The starting design is a 67-residue helical minibinder, modeled against bacterial lipoprotein signal peptidase. All structures and binding outcomes here are computed predictions rather than measurements.

Target sequence: MKSESEMIAAVTQWVEDVVIGLNLCPFARKPQRAGLVRYQVSGARDEEALLADMAYECGLLAELPASELETTLIIVPGCLAAFEDYNQFLDLAEALIAHLGYTGEFQLASFHPDYQFAGTEPGDAENLTNRAPYPVLHLIREASIEKVLAHYPDPEAIPEHNIRRVSALSADERARLFPYLFGGHLSGG

Starting binder sequence: MRRRRPGRSPAEDVADFFFDLIKEELPDLSEEEVEALVEEFVRETGEPPTSRAAFRRFLRFAEERRR

Predicted starting complex, target first:
Amino acid sequence: MKSESEMIAAVTQWVEDVVIGLNLCPFARKPQRAGLVRYQVSGARDEEALLADMAYECGLLAELPASELETTLIIVPGCLAAFEDYNQFLDLAEALIAHLGYTGEFQLASFHPDYQFAGTEPGDAENLTNRAPYPVLHLIREASIEKVLAHYPDPEAIPEHNIRRVSALSADERARLFPYLFGGHLSGG
Amino acid sequence: MRRRRPGRSPAEDVADFFFDLIKEELPDLSEEEVEALVEEFVRETGEPPTSRAAFRRFLRFAEERRR
Repeated sequence: MKSESEMIAAVTQWVEDVVIGLNLCPFARKPQRAGLVRYQVSGARDEEALLADMAYECGLLAELPASELETTLIIVPGCLAAFEDYNQFLDLAEALIAHLGYTGEFQLASFHPDYQFAGTEPGDAENLTNRAPYPVLHLIREASIEKVLAHYPDPEAIPEHNIRRVSALSADERARLFPYLFGGHLSGG
Repeated sequence: MRRRRPGRSPAEDVADFFFDLIKEELPDLSEEEVEALVEEFVRETGEPPTSRAAFRRFLRFAEERRR
């Protein structure tokens, strides 16, 4: 059984090695280096409790300046283990953000161990761009994303670049970078 | 749309969220009528309408009672 600190360590390692290390998200490196990323393990075991955790975390982002808290990853070990449930929940999560009055202030990025883009097979390499060790709800300040993308030459090409990057990984590289998917290197599962 | 208010707990925000969703879907019902239907739904099914699936079941439940 994994402790909260072990779960945070796994997600942090994924952010450093995969998200940043493969340059999948141009936003991620700066806040991670500055210690401005909050990693929060949700104790929620159902959608109601998870929505309450989201409301709390949105409130924290609204109260604190980006110089103290840039972005939050909510790690969800206790529910939404099936990707279909997770994916359906995202609509409800987006509606909550709007209901709380944060439309245009926060957006949600999604990650899941079994993440699958529409129109793909589960084994397609492109799905790796969004496969984290646990279900994750990533709360991002719109202003932070806008600032990074203003200097990006072609932000609409980011998904295609990410697909090419993960599709080019060797089997050995996949085992090293995604041990929670491809190897037994993270014993205790 | 409501903004988060000082002193309101996250659980209260979620309850308000689903209550507002119900009112949007059933605009002809008063708040008291919505509360009564929610109480009846919980009594009969054992679940509050606070998940996507439960919310859809609640809406069907409410429509059946409106004939």

The binder lays its first helix across a largely hydrophobic, helical face of the target. Binder P10, V14, F17 and F18 meet target L51, A52, Y56, L92, A95, L96 and H99, while binder D13 and D20 rest against target L100 and H99, respectively. At one edge, the binder's arginine-rich N-terminal loop reaches the target around L100. At the other, binder T50, S51 and R52 meet the acidic target residues E47 and E48. Each candidate is made from, and compared with, the best design so far, called the baseline.

The first candidate is R8Q/D20N. Binder R8 is a loop residue with no stable target contact, and D20, in helix 1, lies against target H99. The variant is predicted to associate more readily than the starting design. N20 now hydrogen bonds to H99, Q8 stays free of the target, and binder F17 gains a contact with target L51. The new hydrogen bond is a plausible cause, although the two changes are not tested separately. Both enter the baseline.

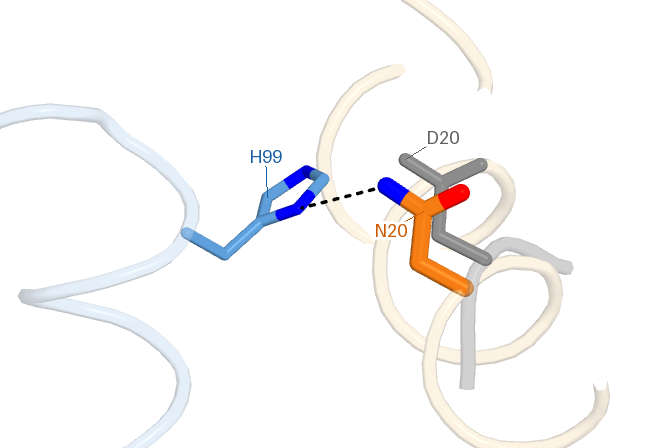
D20N beside target H99, with the old side chain in gray, the new one in orange and the target in blue. Each close-up shows one of several predicted models, with close polar atoms joined by dashes; a bond that most other predictions lack is treated as absent in the text.

F18P/L21D alters two helix 1 residues: F18, which sits against target L51 and L92, and L21, which only grazes L92. Modeling suggests that the pair greatly loosens binding, and no reliable bound arrangement emerges. Proline may disrupt the helix while removing a large nonpolar side chain, and aspartate brings a charge near a target leucine. Either could be responsible, and neither is kept.

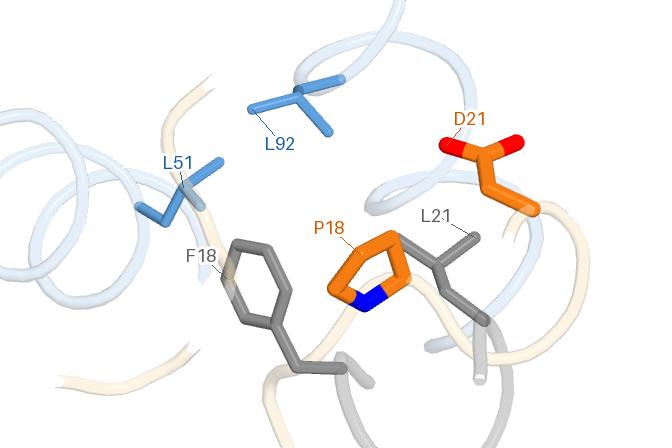
F18P/L21D laid onto the baseline's pose, with target L51 and L92.

In A11V/R52D, binder A11 starts with only a light touch on target A52. R52, in helix 3, forms salt bridges with target E47 and D85, hydrogen bonds to Q88 and lies against L92. Predicted affinity is severely compromised. V11 still just brushes A52, while D52 retains only the backbone hydrogen bond to E47. A negative charge beside two target carboxylates is the likely problem, though valine may contribute. The baseline stands.

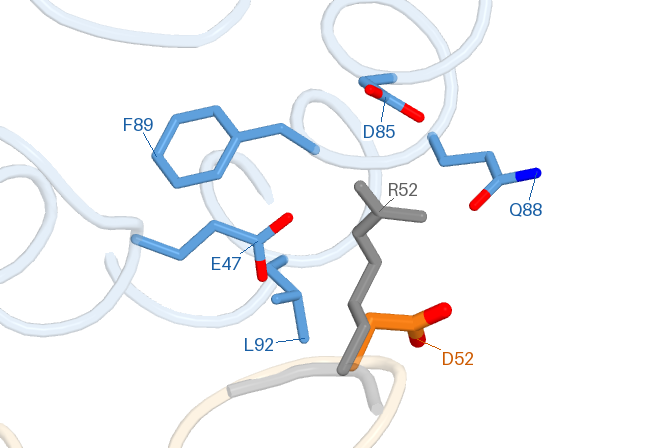
R52D among target E47, D85, Q88, F89 and L92.

V14L/L21H enlarges binder V14, which nestles against target L51 and A52, and replaces L21 at the fringe of target L92. In the prediction, this lowers affinity sharply. The variant finds no dependable placement, so its contacts cannot be read. Leucine may crowd the valine's site, or histidine may be too polar for its surroundings. The pair is dropped.

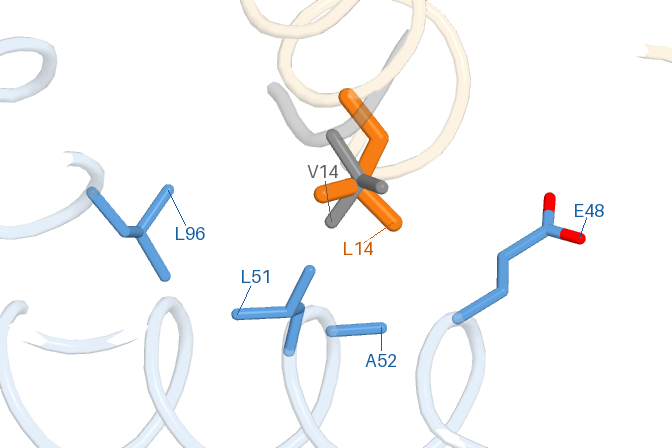
V14L with target E48, L51, A52 and L96.

V14H/R52P replaces the same valine, over target L51 and A52, along with the arginine that bridges target E47 and D85. The variant is expected to bind less strongly. The binder shifts: H14 hydrogen bonds to target E48, P52 meets target E47, E48 and L92, and binder R56 takes up a salt bridge with E47. Binder P10 leaves target A52 and Y56, and binder D13 trades target L100 for H99. The new polar contacts apparently fail to repay the lost helix 1 packing, and the baseline stays.

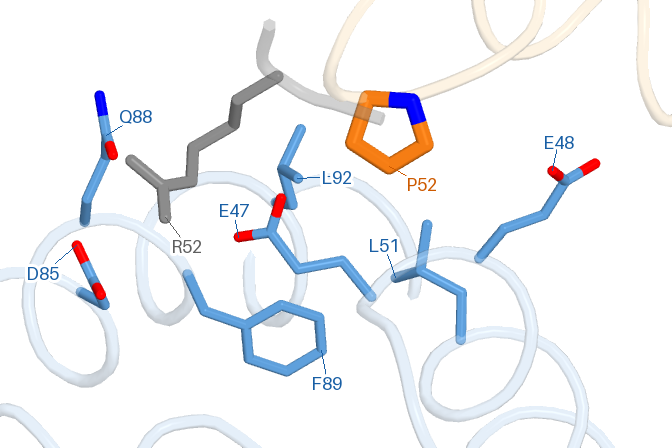
R52P with target E47, E48, L51, D85, Q88, F89 and L92.

F17Y adds a hydroxyl to the helix 1 ring that lies among target L51, L92, A95, L96 and H99. This candidate is predicted to associate far less readily than the baseline, and it yields no trustworthy complex. The likely reason is that the hydroxyl must give up water in a mostly nonpolar site without finding a good hydrogen-bond partner, though the added length may also matter. It is not adopted.

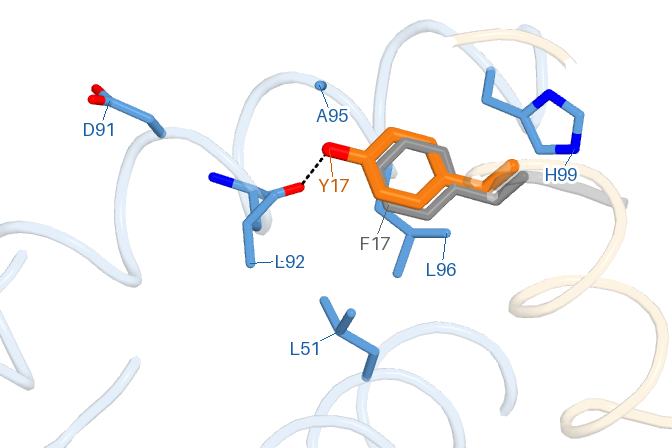
F17Y with target L51, D91, L92, A95, L96 and H99.

D16S/F17T shrinks that same phenylalanine and its neighbor D16, which only skims target H99. The modeled complex suggests much looser binding. T17 reaches target A95 and L96 but loses L51, L92 and H99. Binder S16 and D13 settle against H99, and binder L21 against A95. Threonine is probably too short and polar to cover the patch, and these surrounding contacts do not seem to compensate. Both changes are discarded.

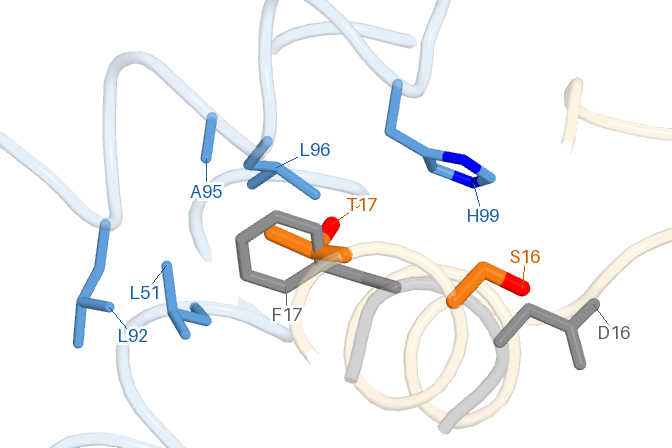
D16S/F17T with target L51, L92, A95, L96 and H99.

P10R/S51R places arginines at binder P10, which rests on target A52 and Y56 early in helix 1, and at loop residue S51, in slight contact with target E47. Computed affinity is heavily compromised, and no convincing bound position is found. A long, charged side chain may fit poorly where the compact proline sits, but the effect of S51R cannot be separated. The baseline is unchanged.

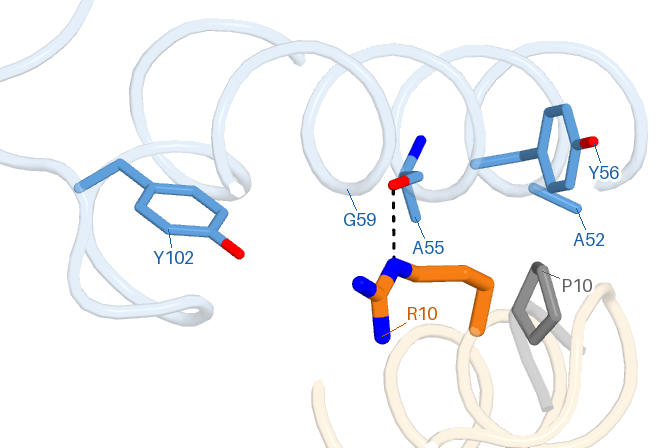
P10R with target A52, A55, Y56, G59 and Y102.

V14L now comes alone, adding one carbon to the side chain that meets target L51 and A52. It lowers predicted affinity greatly and leaves no reliable complex, so valine stays. This change is therefore enough to account for the earlier V14L/L21H result. Since both side chains are hydrophobic, the site probably restricts size or shape.

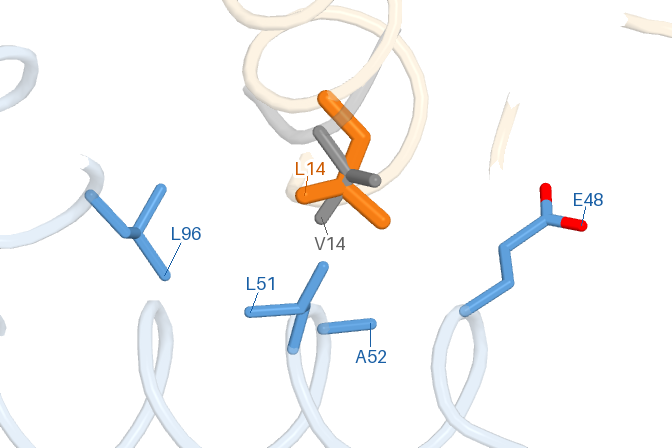
The single change V14L, with target E48, L51, A52 and L96.

F17N puts a small amide in place of the ring spanning target L51, L92, A95, L96 and H99. The variant is expected to bind far less strongly, and the model cannot place it with confidence. As with tyrosine and threonine, a polar group seems ill suited to this leucine-rich patch. The change is set aside.

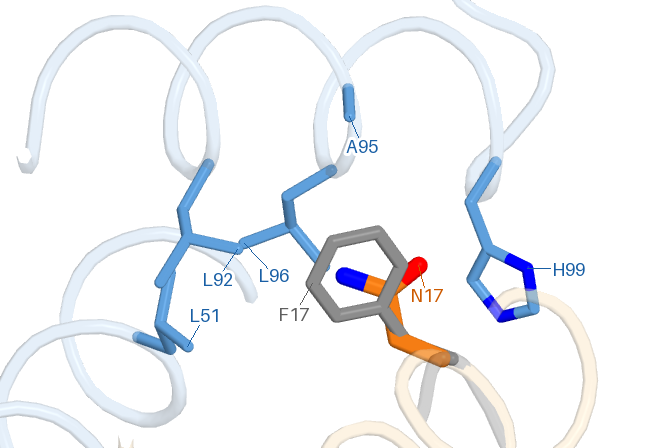
F17N laid onto the baseline's pose, with target L51, L92, A95, L96 and H99.

F17L/F55L turns two binder phenylalanines into leucines: F17 on that same patch, and F55 in helix 3, which has no lasting target contact. The variant is predicted to associate more readily than the baseline. L17 keeps target A95, L96 and H99 while giving up L51 and L92, L55 stays off the target, and binder R4 gains a hydrogen bond to target Y102. Leucine preserves the nonpolar character of position 17, but the contacts do not clearly explain the gain, which could also involve packing within the binder. Both changes join R8Q/D20N in the baseline.

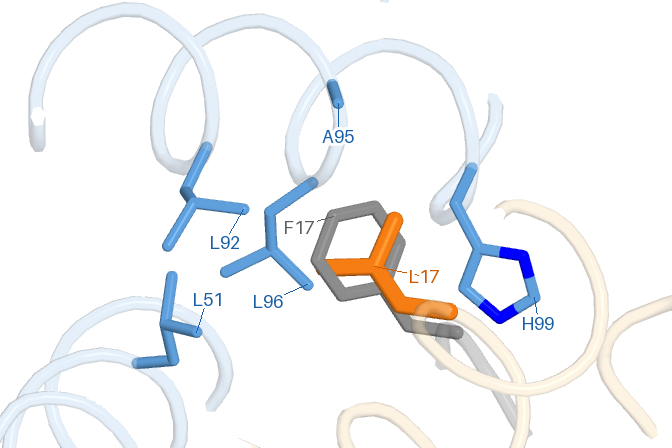
F17L with target L51, L92, A95, L96 and H99.

P10I/L21F enlarges binder P10, on target A52 and Y56, and L21, at the margin of target L92. Modeled affinity is strongly compromised. Yet I10 adds target A55, F21 lies against target L92 and A95, and binder D13 and D16 engage target H99. These contacts do not explain the loss. Proline may help shape the start of helix 1, or the extra bulk may disturb how the helix sits. Neither change is retained.

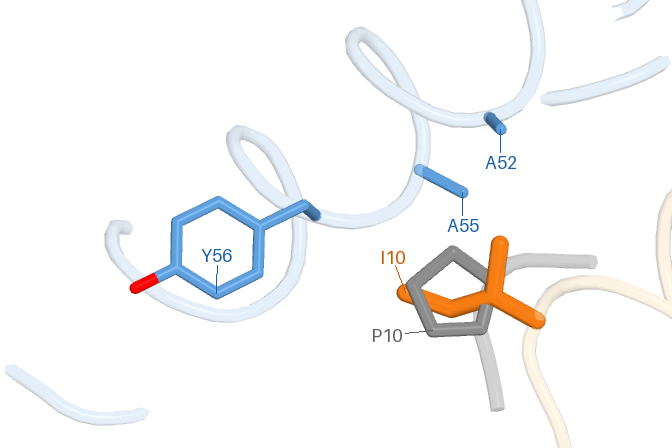
P10I with target A52, A55 and Y56.

R4V/F18L replaces binder R4, which touches target L100 and hydrogen bonds to Y102, and F18, which covers target L51 and L92. The candidate is computed to bind with about the same affinity. V4 keeps L100, L18 only brushes target E48 and L51, and binder T50 loses its hydrogen bond to E48. New hydrogen bonds, from the binder's D13 backbone to target H99 and from binder R56 to target Q88, may offset those losses. The baseline remains as it is.

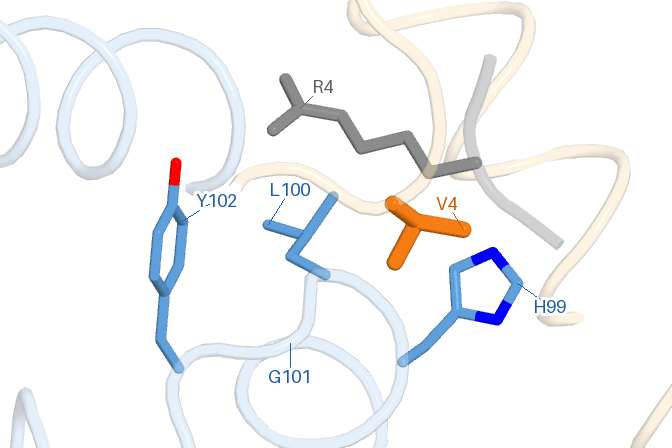
R4V with target H99, L100, G101 and Y102.

R52S shortens the helix 3 arginine, which in the current baseline lies along target E47, Q88 and L92 and makes a backbone hydrogen bond to E47, without its earlier salt bridges. The variant is expected to bind more strongly. S52 keeps the backbone bond and adds a side-chain hydrogen bond to E47. Binder R56 now bonds to target Q88, and the binder's D13 backbone to target H99. A small hydroxyl probably engages E47 at less cost than holding a flexible arginine still, and without the repulsion expected of aspartate. R52S is carried forward.

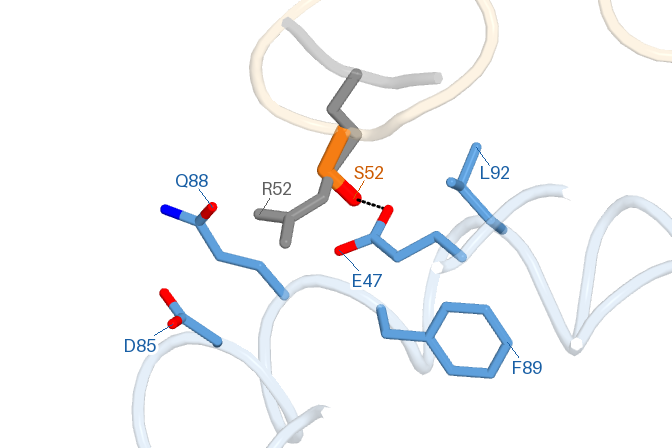
R52S with target E47, D85, Q88, F89 and L92.

L21K/R56K puts lysines at binder L21, now lightly touching target L92 and A95, and at R56, the hydrogen-bond partner of target Q88. This variant is predicted to associate less readily. K56 preserves the Q88 bond and K21 leans on L92, but target H99 loses its contacts with binder L17 and the D13 backbone. A charge beside the nonpolar patch may nudge helix 1 out of place, though the lysines are not tested individually. The baseline holds.

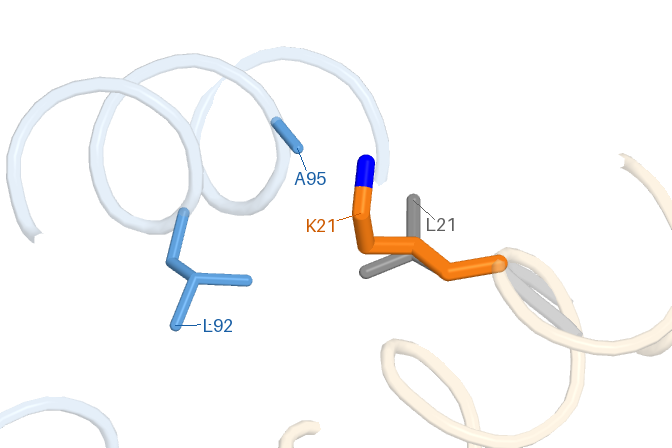
L21K with target L92 and A95.

L17F/E35D restores phenylalanine where binder L17 meets target A95, L96 and H99, and shortens E35, a helix 2 residue with no persistent target contact. The modeled complex suggests essentially no change in binding. F17 regains target L51 and L92, D35 stays uninvolved, and binder R4 leaves target L100. Position 17 appears to accept either residue, which cautions against crediting the earlier F17L/F55L gain to F17L alone. The baseline keeps L17 and E35.

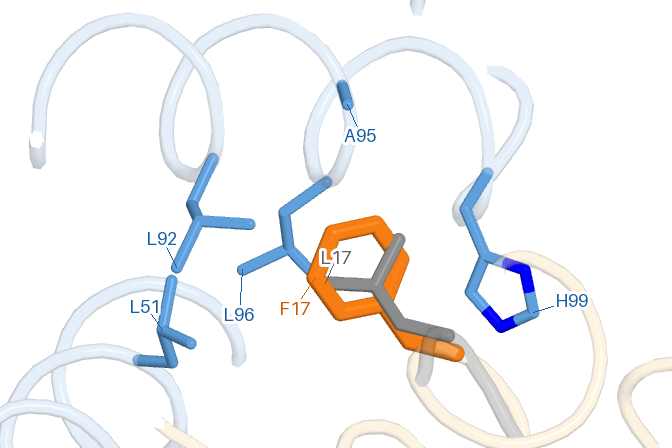
L17F with target L51, L92, A95, L96 and H99.

P10L/D16I replaces the proline on target A52 and Y56 and the aspartate that glances off target H99. Predicted affinity is badly compromised. L10 trades A52 for target A55, I16 rests on H99, and binder R4 loses target L100. Like the other proline replacements, this suggests that its compact ring or backbone constraint matters, although each comes with a second change. The pair is not kept.

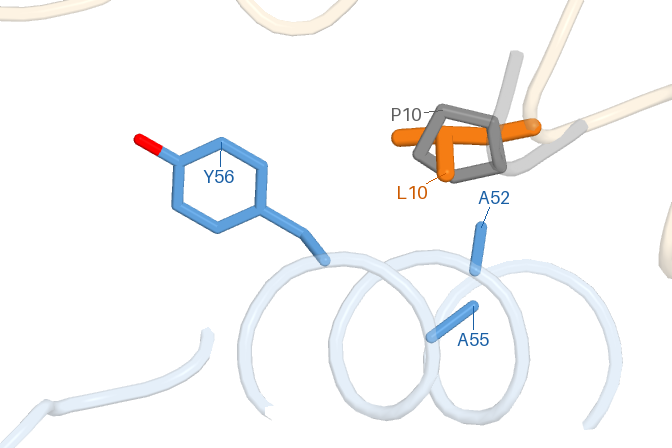
P10L with target A52, A55 and Y56.

L17I/R56N changes the binder leucine on target A95, L96 and H99, and the arginine bonded to target Q88. Together they lower computed affinity by a wide margin. I17 picks up target L51 but loses A95, N56 makes no consistent contact, and binder S51 comes away from target E47. Asparagine is probably too short to reach Q88, and isoleucine's branching near the backbone may fit less well. Neither is carried forward.

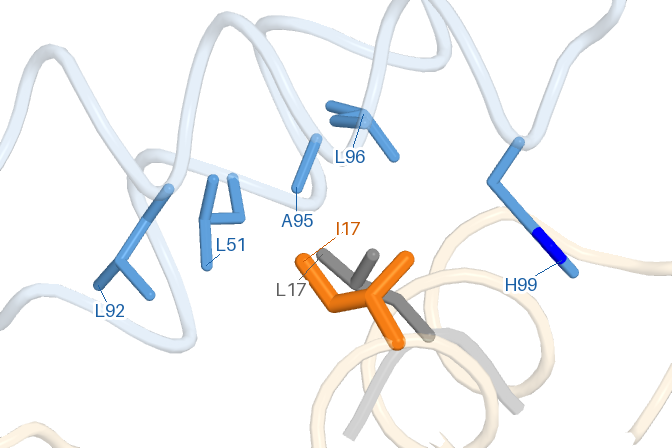
L17I with target L51, L92, A95, L96 and H99.

The best design overall carries R8Q/F17L/D20N/R52S/F55L and is predicted to bind far better than the start, with a confidently modeled interface.

Final binder sequence: MRRRRPGQSPAEDVADLFFNLIKEELPDLSEEEVEALVEEFVRETGEPPTSSAALRRFLRFAEERRR

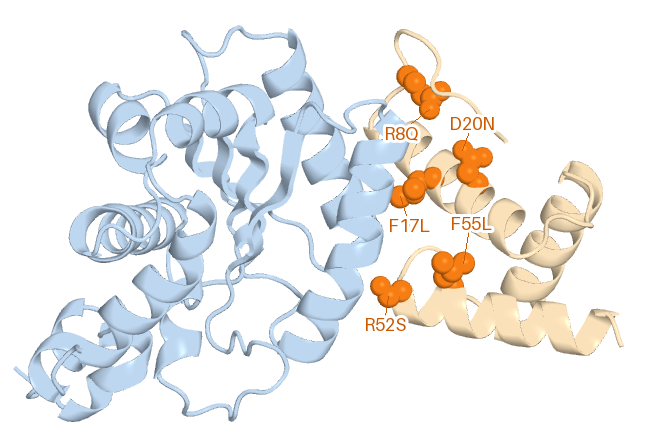
The final complex, with the target in pale blue, the binder in pale orange and side chains that differ from the start as orange spheres.

For this target, the predictions favor a helix with closely fitted nonpolar side chains: proline at binder position 10 against target A52 and Y56, valine at 14 against L51 and A52, and leucine or phenylalanine at 17 against A95, L96 and H99. Binder F18 covers target L51 and L92, with leucine tolerated in one paired change. Around this core they favor hydrogen bonds: binder T50 to target E48, a serine at 52 to E47, a long donor such as R56 to Q88, and the D13 backbone to H99.

The clearest things to avoid are leucine at binder position 14 and polar groups at 17. On the weaker evidence of paired changes, the predictions also disfavor replacing P10 or L21, putting proline in the middle of helix 1, and placing an acid at 52 beside the target's carboxylates. Added bulk and extra contacts do not by themselves improve predicted binding.